Client: A single phenylalanine sits among the charged and aliphatic side chains of this site on the mercuric resistance operon regulatory protein. What does an antibody Fv need to suit that surface?

The target sequence: MTGMTIAGLAREGDVGVETIRYYQRRGLLDTPDRPINSGSGGGIRRYGPEDVRRLRFIRSAQGAGFTLEQIGELLALDATDDRARARELASERITVLDAKIEELERVRASLRHLAHECGNGSAGPCPILAAFDHA

The starting heavy and light chains: VH: EVQLVQSGAEVKKPGSSVKVSCKASGYTFSYYAISWVRQAPGQGLEWMGVIVPGLDRTNYAQKFQGRVTITADESTSTAYMELSSLRSEDTAVYYCARYKGFGPRNLDYWGQGTLVTVSS VL: NFMLTQPHSVSESPGKTVTISCTRSSGSFGKNPAQWYQQRPGSAPTTVIYENNKRPSGVPDRFSGSIDSSSNSASLTISGLKTEDEADYYCQSHDSSTSSLVFGGGTKLTVL

Backbone model:
Amino acid sequence: MTGMTIAGLAREGDVGVETIRYYQRRGLLDTPDRPINSGSGGGIRRYGPEDVRRLRFIRSAQGAGFTLEQIGELLALDATDDRARARELASERITVLDAKIEELERVRASLRHLAHECGNGSAGPCPILAAFDHA
Amino acid sequence: EVQLVQSGAEVKKPGSSVKVSCKASGYTFSYYAISWVRQAPGQGLEWMGVIVPGLDRTNYAQKFQGRVTITADESTSTAYMELSSLRSEDTAVYYCARYKGFGPRNLDYWGQGTLVTVSS
Amino acid sequence: NFMLTQPHSVSESPGKTVTISCTRSSGSFGKNPAQWYQQRPGSAPTTVIYENNKRPSGVPDRFSGSIDSSSNSASLTISGLKTEDEADYYCQSHDSSTSSLVFGGGTKLTVL
């Protein structure tokens, strides 16, 4: 089995090739060496199942709002099974998420109010449109 | 290209300490753990411990607990292994190796090895 | 804690196939996969198989790995044996209970 190309890795991870290159530039994924082939000076880089697993982890953790630096830390923690540190990072993230949920709830309540006011035929411009009309 | 370059060979007396360096390049040092593995002459590989440089977290094999100290300097991308109270049976080649981490629990890049000879 | 047991040595002729075994005393390779390292004389080890049966980029496809749950063993198989394959081979697995790496005792492959 010769492994997959960067395009194959992108399909397996459900991301664009540019996302993979970004993770490689940030040091979260390796850039494998080109195979040694006579006559060409360099072959096509190949990726394995470990790259798919790592890519899926990075993508999932980024979706949870971890920074790339925190994701690098989480990937390395496996070597020591440091559950206490992993729990600490998760708890910090949960606190940030709780604050964001409260903010989003306030925004949702505000939009419900503006939609009600706009539907009542109040005089002047629609409050929803006015709320987004920035200079 | 990932490279791990170790310090040169050392000759030590019993009861002393040795500190071996392992300079990493070609990757983000803080995101990958470094393991230390030794090999006595004519013998197999023996895992000594690991450091996660970004977290300054270590784990040591029980056999070496109390004698080994593994450290890392992020500013120079260098890991260190110090072994104290040396005995003749500590004569070995000492390797640093990058631990891939999440997923396969393998050592994917190795240093060239550092021979430490303990003789009276 | 567990042990990984390998034969001390194996030998085979060029062009033939050799299998090196690695028996695990407790736990399973299903939960903590086997890695295989090749070490040529005077050189650092290099990975030839990881996660039981996967090859790193650049390792020839004549190297393969497998596990057998009934005997609690892992196997490294080298087909089309070449003289350059003469080396020491180590299996390795993770010990989740101590967060440590465990190596087998090593197998010297002689290609005659």
């Amino acid at each position: 089995m010769t492994g997959m190309t960067i395009a194959g890795l992108a399909r397996e991870g459900d991301v664009g090739v540019e996302t993979i290159r970004y993770y490689q530039r940030r040091g979260l994924l390796d850039t494998p060496d080109r195979p040694i082939n006579s006559g060409s000076g360099g072959g096509i880089r190949r990726y394995g199942p470990e790259d798919v697993r790592r890519l899926r982890f990075i993508r999932s953790a980024q979706g949870a709002g971890f920074t790339l630096e925190q994701i690098g830390e989480l990937l390395a923690l496996d070597a020591t099974d440091d559950r206490a540190r992993a729990r600490e990072l998760a708890s910090e993230r949960i606190t940030v998420l709780d604050a964001k949920i409260e903010e989003l709830e306030r925004v949702r309540a505000s939009l419900r109010h503006l939609a009600h006011e706009c539907g009542n035929g109040s005089a002047g411009p629609c409050p929803i449109l006015a709320a987004f009309d920035h200079a | 290209e990932v490279q791990l370059v170790q310090s040169g060979a050392e000759v030590k007396k019993p009861g002393s300490s040795v500190k071996v360096s392992c300079k990493a390049s070609g990757y983000t040092f803080s995101y990958y753990a470094i393991s230390w593995v030794r090999q006595a002459p004519g013998q197999g590989l023996e895992w000594m411990g690991v450091i996660v440089p970004g977290l300054d977290r270590t784990n040591y094999a029980q056999k070496f607990q109390g004698r080994v100290t593994i450290t890392a300097d992020e500013s120079t991308s260098t890991a260190y292994m110090e072994l104290s109270s040396l005995r003749s049976e500590d004569t070995a080649v000492y390797y640093c190796a990058r631990y891939k981490g999440f997923g396969p629990r393998n050592l994917d890049y190795w240093g060239q090895g550092t021979l430490v000879t303990v003789s009276s | 804690n567990f042990m990984l047991t390998q034969p001390h040595s194996v030998s085979e002729s060029p062009g033939k196939t050799v299998t090196i075994s690695c028996t695990r005393s407790s736990g399973s390779f299903g939960k903590n996969p086997a890695q295989w390292y090749q070490q040529r004389p005077g050189s650092a080890p290099t990975t030839v198989i990881y996660e039981n049966n996967k090859r790193p980029s650049g390792v020839p496809d004549r190297f393969s790995g497998s596990i057998d749950s009934s005997s609690n063993s892992a196997s490294l198989t080298i087909s089309g044996l070449k003289t350059e394959d003469e080396a020491d081979y180590y299996c390795q697995s993770h010990d989740s209970s101590t967060s440590s790496l465990v190596f087998g005792g090593g197998t010297k492959l002689t290609v005659l």

Consultant: We can compare variants, bearing in mind that all the structures and binding outcomes here are computed and none is measured. Each trial makes one mutation in the parent sequence, meaning the best design so far. Residues called heavy or light belong to the antibody, and numbering runs sequentially along each chain.

Client: The first trial is heavy Pro104Asp, in CDR-H3. What does the proline touch, and does replacing it matter?

Consultant: The starting design has no reliable placement on the target, so its contacts are unknown. Predicted affinity stays about the same with aspartate, and the placement remains uncertain.

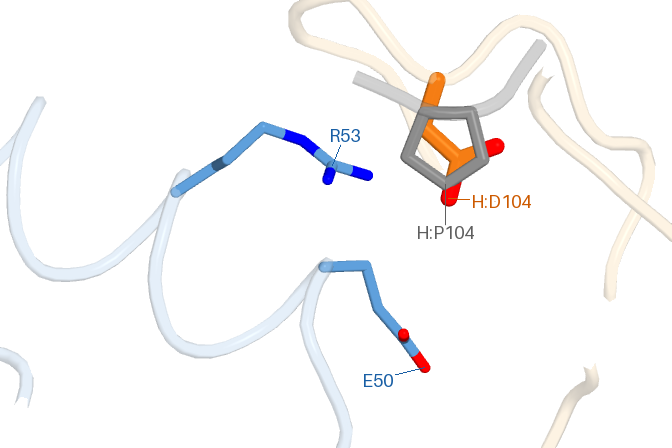
Heavy Pro104Asp, with the old side chain in gray, the new one in orange, and target Glu50 and Arg53 in blue. In every panel, a dashed line is a polar contact in that particular model; the text goes by what most predictions agree on, which may be fewer bonds.

Client: What about heavy Ala33Val, in CDR-H1?

Consultant: The modelled interaction gets weaker, so alanine stays. A branched side chain may crowd this position, but neither version docks clearly enough to show that.

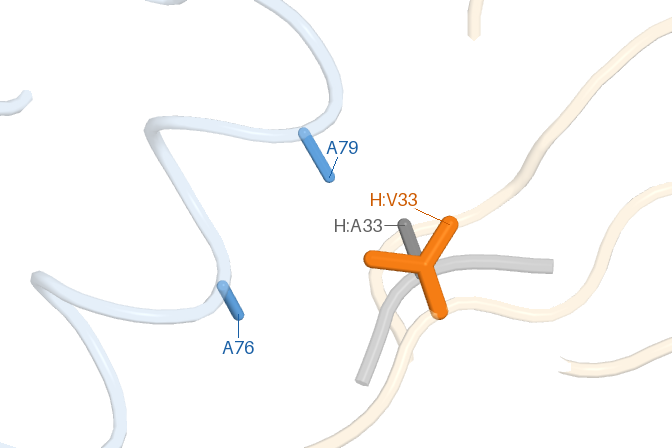
Heavy Ala33Val beside target Ala76 and Ala79.

Client: And heavy Arg98Gly, at the base of CDR-H3?

Consultant: Predicted affinity is lower, and arginine is kept. Glycine removes a positive charge and loosens the backbone. Either could matter, though there are no dependable contacts to compare.

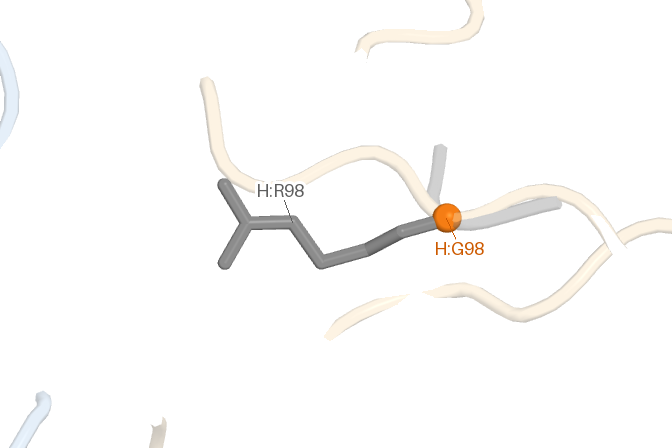
Heavy Arg98Gly, with the old binder laid onto the new pose and no target residue near enough to draw.

Client: Heavy Thr28Ser takes a methyl group from CDR-H1. What follows?

Consultant: The threonine's partners are unknown, and predicted affinity is essentially unchanged. The serine can be placed against target Gly27, but that contact brings no evident advantage, so the mutation is left behind.

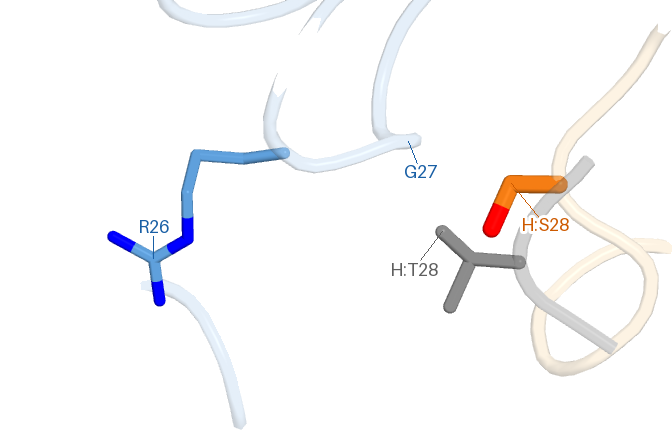
Heavy Thr28Ser near target Arg26 and Gly27.

Client: How does heavy Leu55Phe, in CDR-H2, fare?

Consultant: The modelled interaction is about as strong as before. Both side chains are hydrophobic, and neither can be located on the target with confidence. The starting design remains the parent sequence.

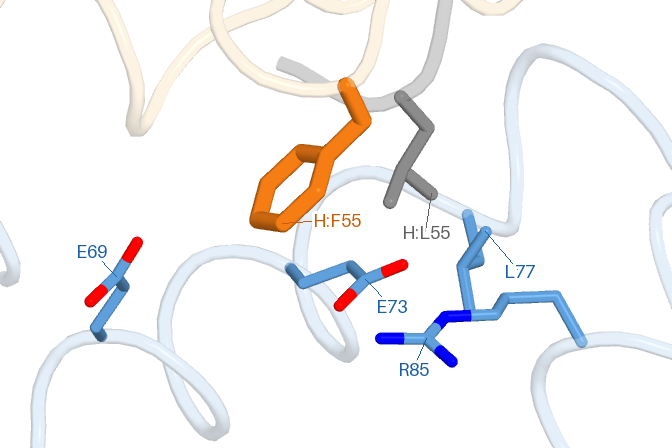
Heavy Leu55Phe with target Glu69, Glu73, Leu77 and Arg85.

Client: Heavy Pro104Ser returns to the CDR-H3 proline, whose contacts are unknown. What happens?

Consultant: Predicted affinity is higher, and this becomes the parent sequence. The complex now has a credible arrangement, yet the serine only grazes target Arg53, which hardly explains the gain. Perhaps losing proline lets the loop take a more suitable shape, while aspartate's charge near target Glu50 cancels that benefit.

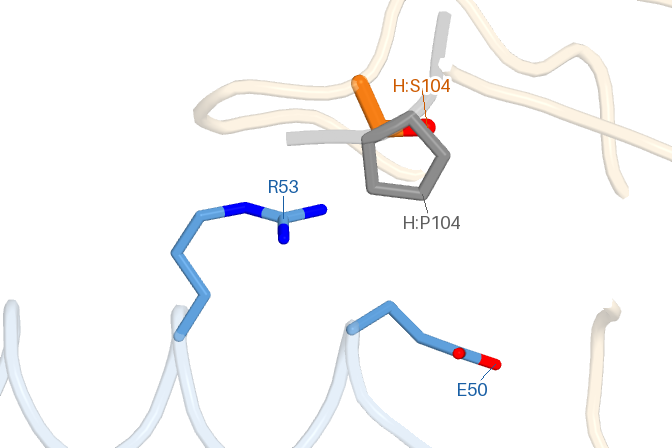
Heavy Pro104Ser beside target Glu50 and Arg53.

Client: In this parent sequence, heavy Arg98 forms a salt bridge with target Asp30. What does heavy Arg98Asn do?

Consultant: The modelled interaction gets much weaker, and the antibody loses its well-defined placement. Asparagine is short and neutral, so it cannot supply that salt bridge. Together with the glycine result, this suggests that arginine's reach and charge matter here, and it stays.

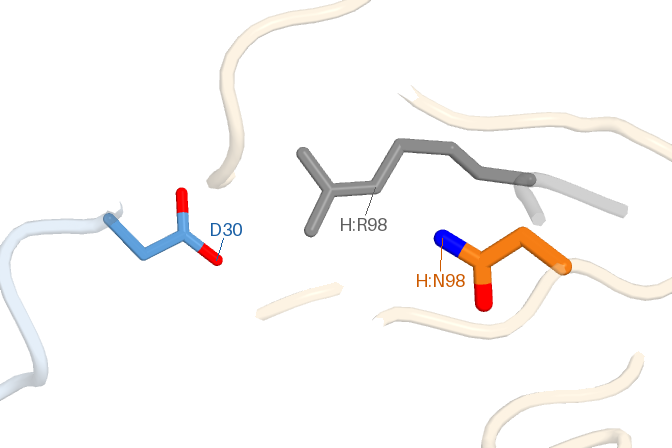
Heavy Arg98Asn with target Asp30.

Client: Heavy Arg57, in CDR-H2, makes a salt bridge with target Asp82. What about heavy Arg57Ser?

Consultant: This gives higher predicted affinity and is carried forward. Serine hydrogen bonds to target Thr80 and Asp82, and heavy Asn59 comes to rest against Thr80. Elsewhere, heavy Glu1 no longer sits close to the like-charged target Asp33. A short polar side chain probably lets CDR-H2 settle closer to the target, which may be worth more than the salt bridge.

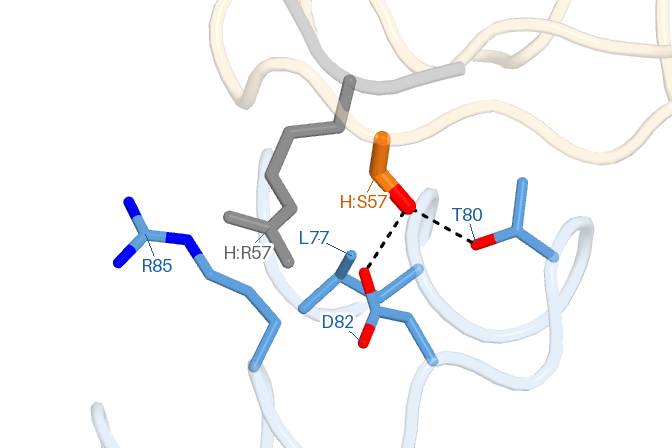
Heavy Arg57Ser among target Leu77, Thr80, Asp82 and Arg85.

Client: Next door, heavy Thr58 just brushes target Thr80. Does heavy Thr58Met change anything?

Consultant: Predicted affinity holds steady. Methionine makes the same glancing contact, so its extra length apparently finds nothing to fill. Threonine stays.

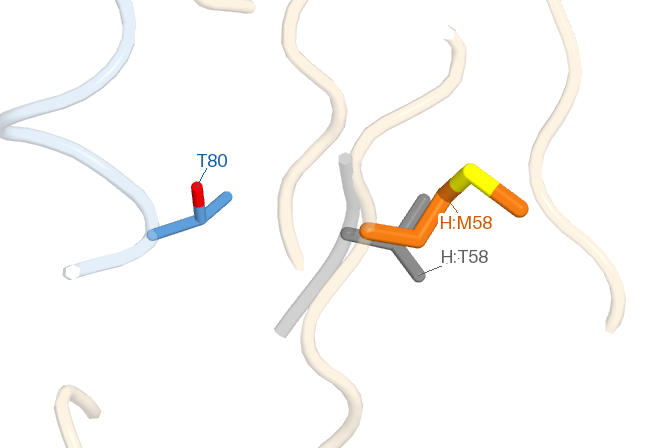
Heavy Thr58Met near target Thr80.

Client: Heavy Lys100, in CDR-H3, lies against target Glu50 and forms a salt bridge with it. How does heavy Lys100Arg compare?

Consultant: The two are about level in modelled strength, so lysine remains. Arginine still rests on target Glu50, but makes its salt bridges with Asp30 and Asp51 and adds a backbone hydrogen bond with Arg54. This acidic patch seems to offer alternative pairings of similar value.

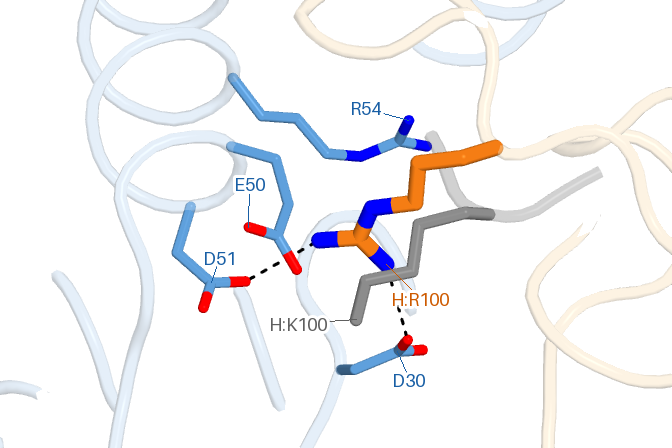
Heavy Lys100Arg with target Asp30, Glu50, Asp51 and Arg54.

Client: Heavy Val50, in CDR-H2, sits against target Ala79. What comes of heavy Val50Asp?

Consultant: Predicted affinity is lower, and valine is retained. The aspartate contacts target Thr80, as does heavy Tyr99, and heavy Arg105 gains a salt bridge with target Asp81. However, Thr80 loses its hydrogen bond with heavy Ser57 and its packing with heavy Asn59, while Asp81 loses its hydrogen bond with light Ser99. Putting a charge into a nonpolar contact is probably costly, and it appears to disturb the neighbours too.

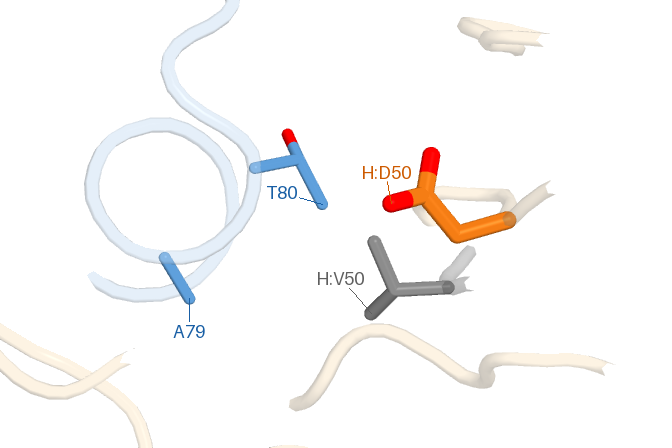
Heavy Val50Asp beside target Ala79 and Thr80.

Client: Heavy Ser104 has that faint contact with target Arg53. What about heavy Ser104Met?

Consultant: There is no clear change in predicted affinity, so serine stays. Methionine leans on target Glu50, light Lys54 forms a salt bridge with that glutamate, and heavy Leu55 reaches target Leu89. In exchange, heavy Lys100 and light Tyr50 lose their packing against Glu50, and heavy Tyr32 loses its packing against target Arg54. The gains and losses plausibly cancel.

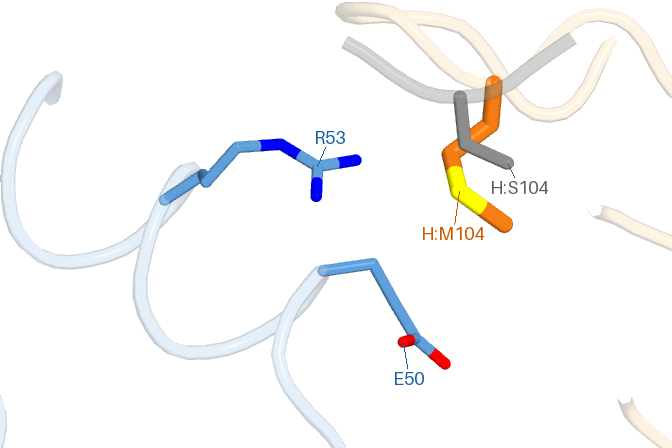
Heavy Ser104Met near target Glu50 and Arg53.

Client: Heavy Lys100Tyr replaces the lysine paired with target Glu50 by a neutral aromatic residue. How does that come out?

Consultant: The modelled interaction keeps roughly the same strength, and the parent sequence stands. Tyrosine lies against target Glu50 and Arg54 and hydrogen bonds to Asp51, while a backbone hydrogen bond between heavy Gly103 and target Asp78 disappears. With lysine, arginine and tyrosine all comparable, a long side chain with a polar tip seems sufficient.

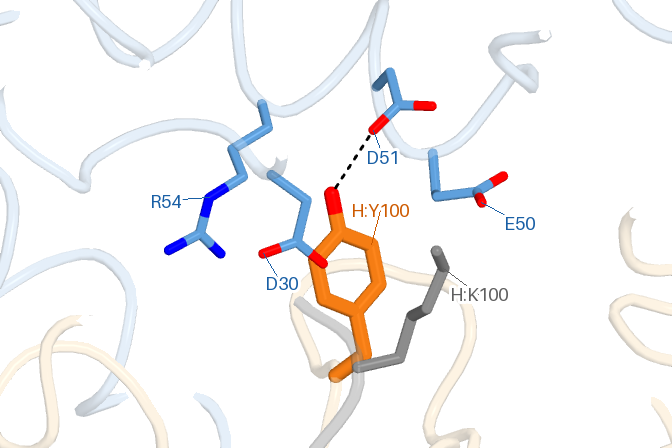
Heavy Lys100Tyr with target Asp30, Glu50, Asp51 and Arg54.

Client: Heavy Val52, in CDR-H2, contacts target Ala76 and Leu77. What is the result of heavy Val52Ala?

Consultant: Predicted affinity is much higher, making this the new parent sequence. Alanine keeps both contacts. Heavy Val50 and Ser57 now also pack against target Thr80, and heavy Phe102 gains a backbone hydrogen bond with target Arg53. The likely reason is that valine's branches hold the antibody off the target helix, and trimming them lets the surrounding residues fit more closely.

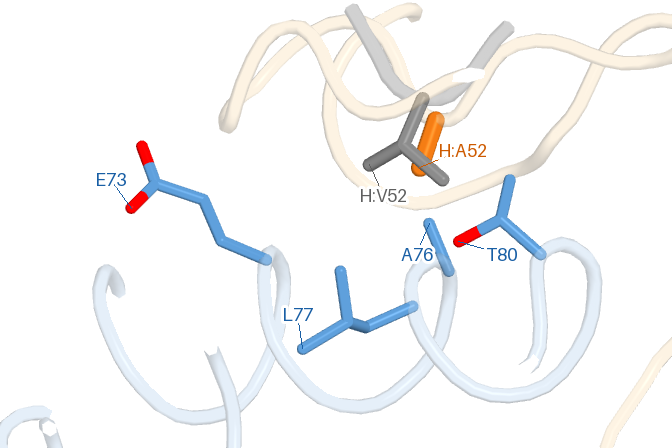
Heavy Val52Ala among target Glu73, Ala76, Leu77 and Thr80.

Client: Light Lys54, in CDR-L2, rests on target Met1 and Pro49. And light Lys54Arg?

Consultant: The modelled interaction is much the same, so lysine is kept. Arginine touches the same residues, although the backbone hydrogen bond between heavy Phe102 and target Arg53 is lost. Either long, basic side chain appears to serve.

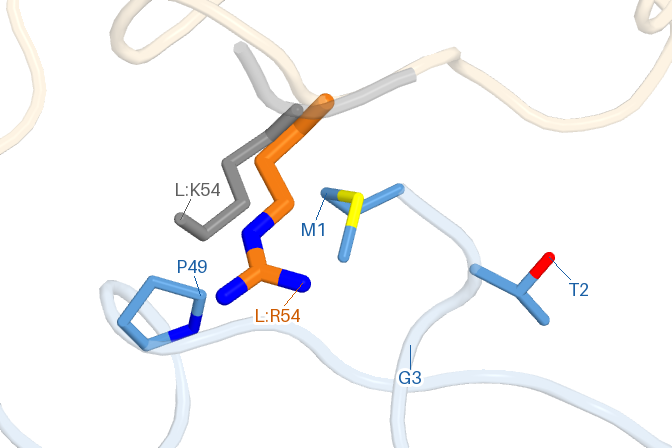
Light Lys54Arg beside target Met1, Thr2, Gly3 and Pro49.

Client: Which design ranks best overall?

Consultant: The one carrying heavy Pro104Ser, Arg57Ser and Val52Ala, whose predicted affinity is much higher than that of the starting design.

Its sequence: VH: EVQLVQSGAEVKKPGSSVKVSCKASGYTFSYYAISWVRQAPGQGLEWMGVIAPGLDSTNYAQKFQGRVTITADESTSTAYMELSSLRSEDTAVYYCARYKGFGSRNLDYWGQGTLVTVSS VL: NFMLTQPHSVSESPGKTVTISCTRSSGSFGKNPAQWYQQRPGSAPTTVIYENNKRPSGVPDRFSGSIDSSSNSASLTISGLKTEDEADYYCQSHDSSTSSLVFGGGTKLTVL

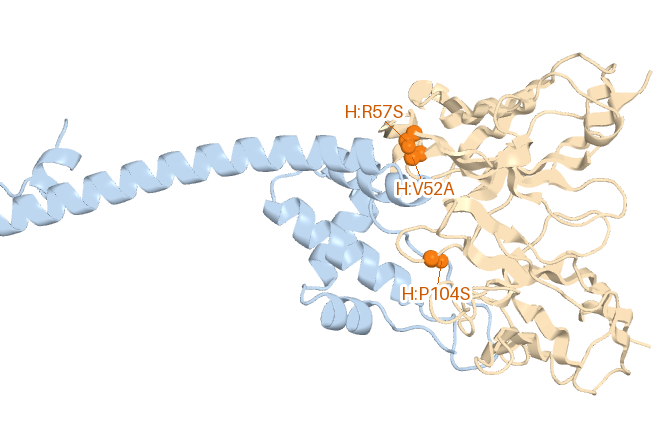
The whole final complex, with the target in pale blue, the binder in pale orange and the side chains that differ from the start as orange spheres.

Client: So what does this target want from a binder?

Consultant: The predictions favor a close fit of CDR-H2 against the target stretch from Ala76 to Asp82. That means a small alanine at heavy 52, a short hydrogen-bonding serine at heavy 57 and a nonpolar valine at heavy 50. In CDR-H3 they favor arginine at heavy 98, facing target Asp30, and an uncharged, flexible residue at heavy 104, where serine and methionine do about equally well.

In the modelled complex, heavy Phe102 meets the site's phenylalanine, target Phe57, along with Arg53, Arg54, Leu75 and Asp78. Around it, heavy Arg105 pairs with target Asp78, heavy Tyr31 covers target Gly27 and Leu28, and heavy Tyr32 and light Tyr50 hydrogen bond to target Asp30 and Glu50 respectively. No trial varies these antibody residues, so their importance is inferred from contacts alone.

Heavy 28, 55, 58 and 100 and light 54 tolerate the alternatives tried. The predictions argue against extra bulk at heavy 33, 52 or 57, aspartate at heavy 50, proline or aspartate at heavy 104, and giving up heavy Arg98.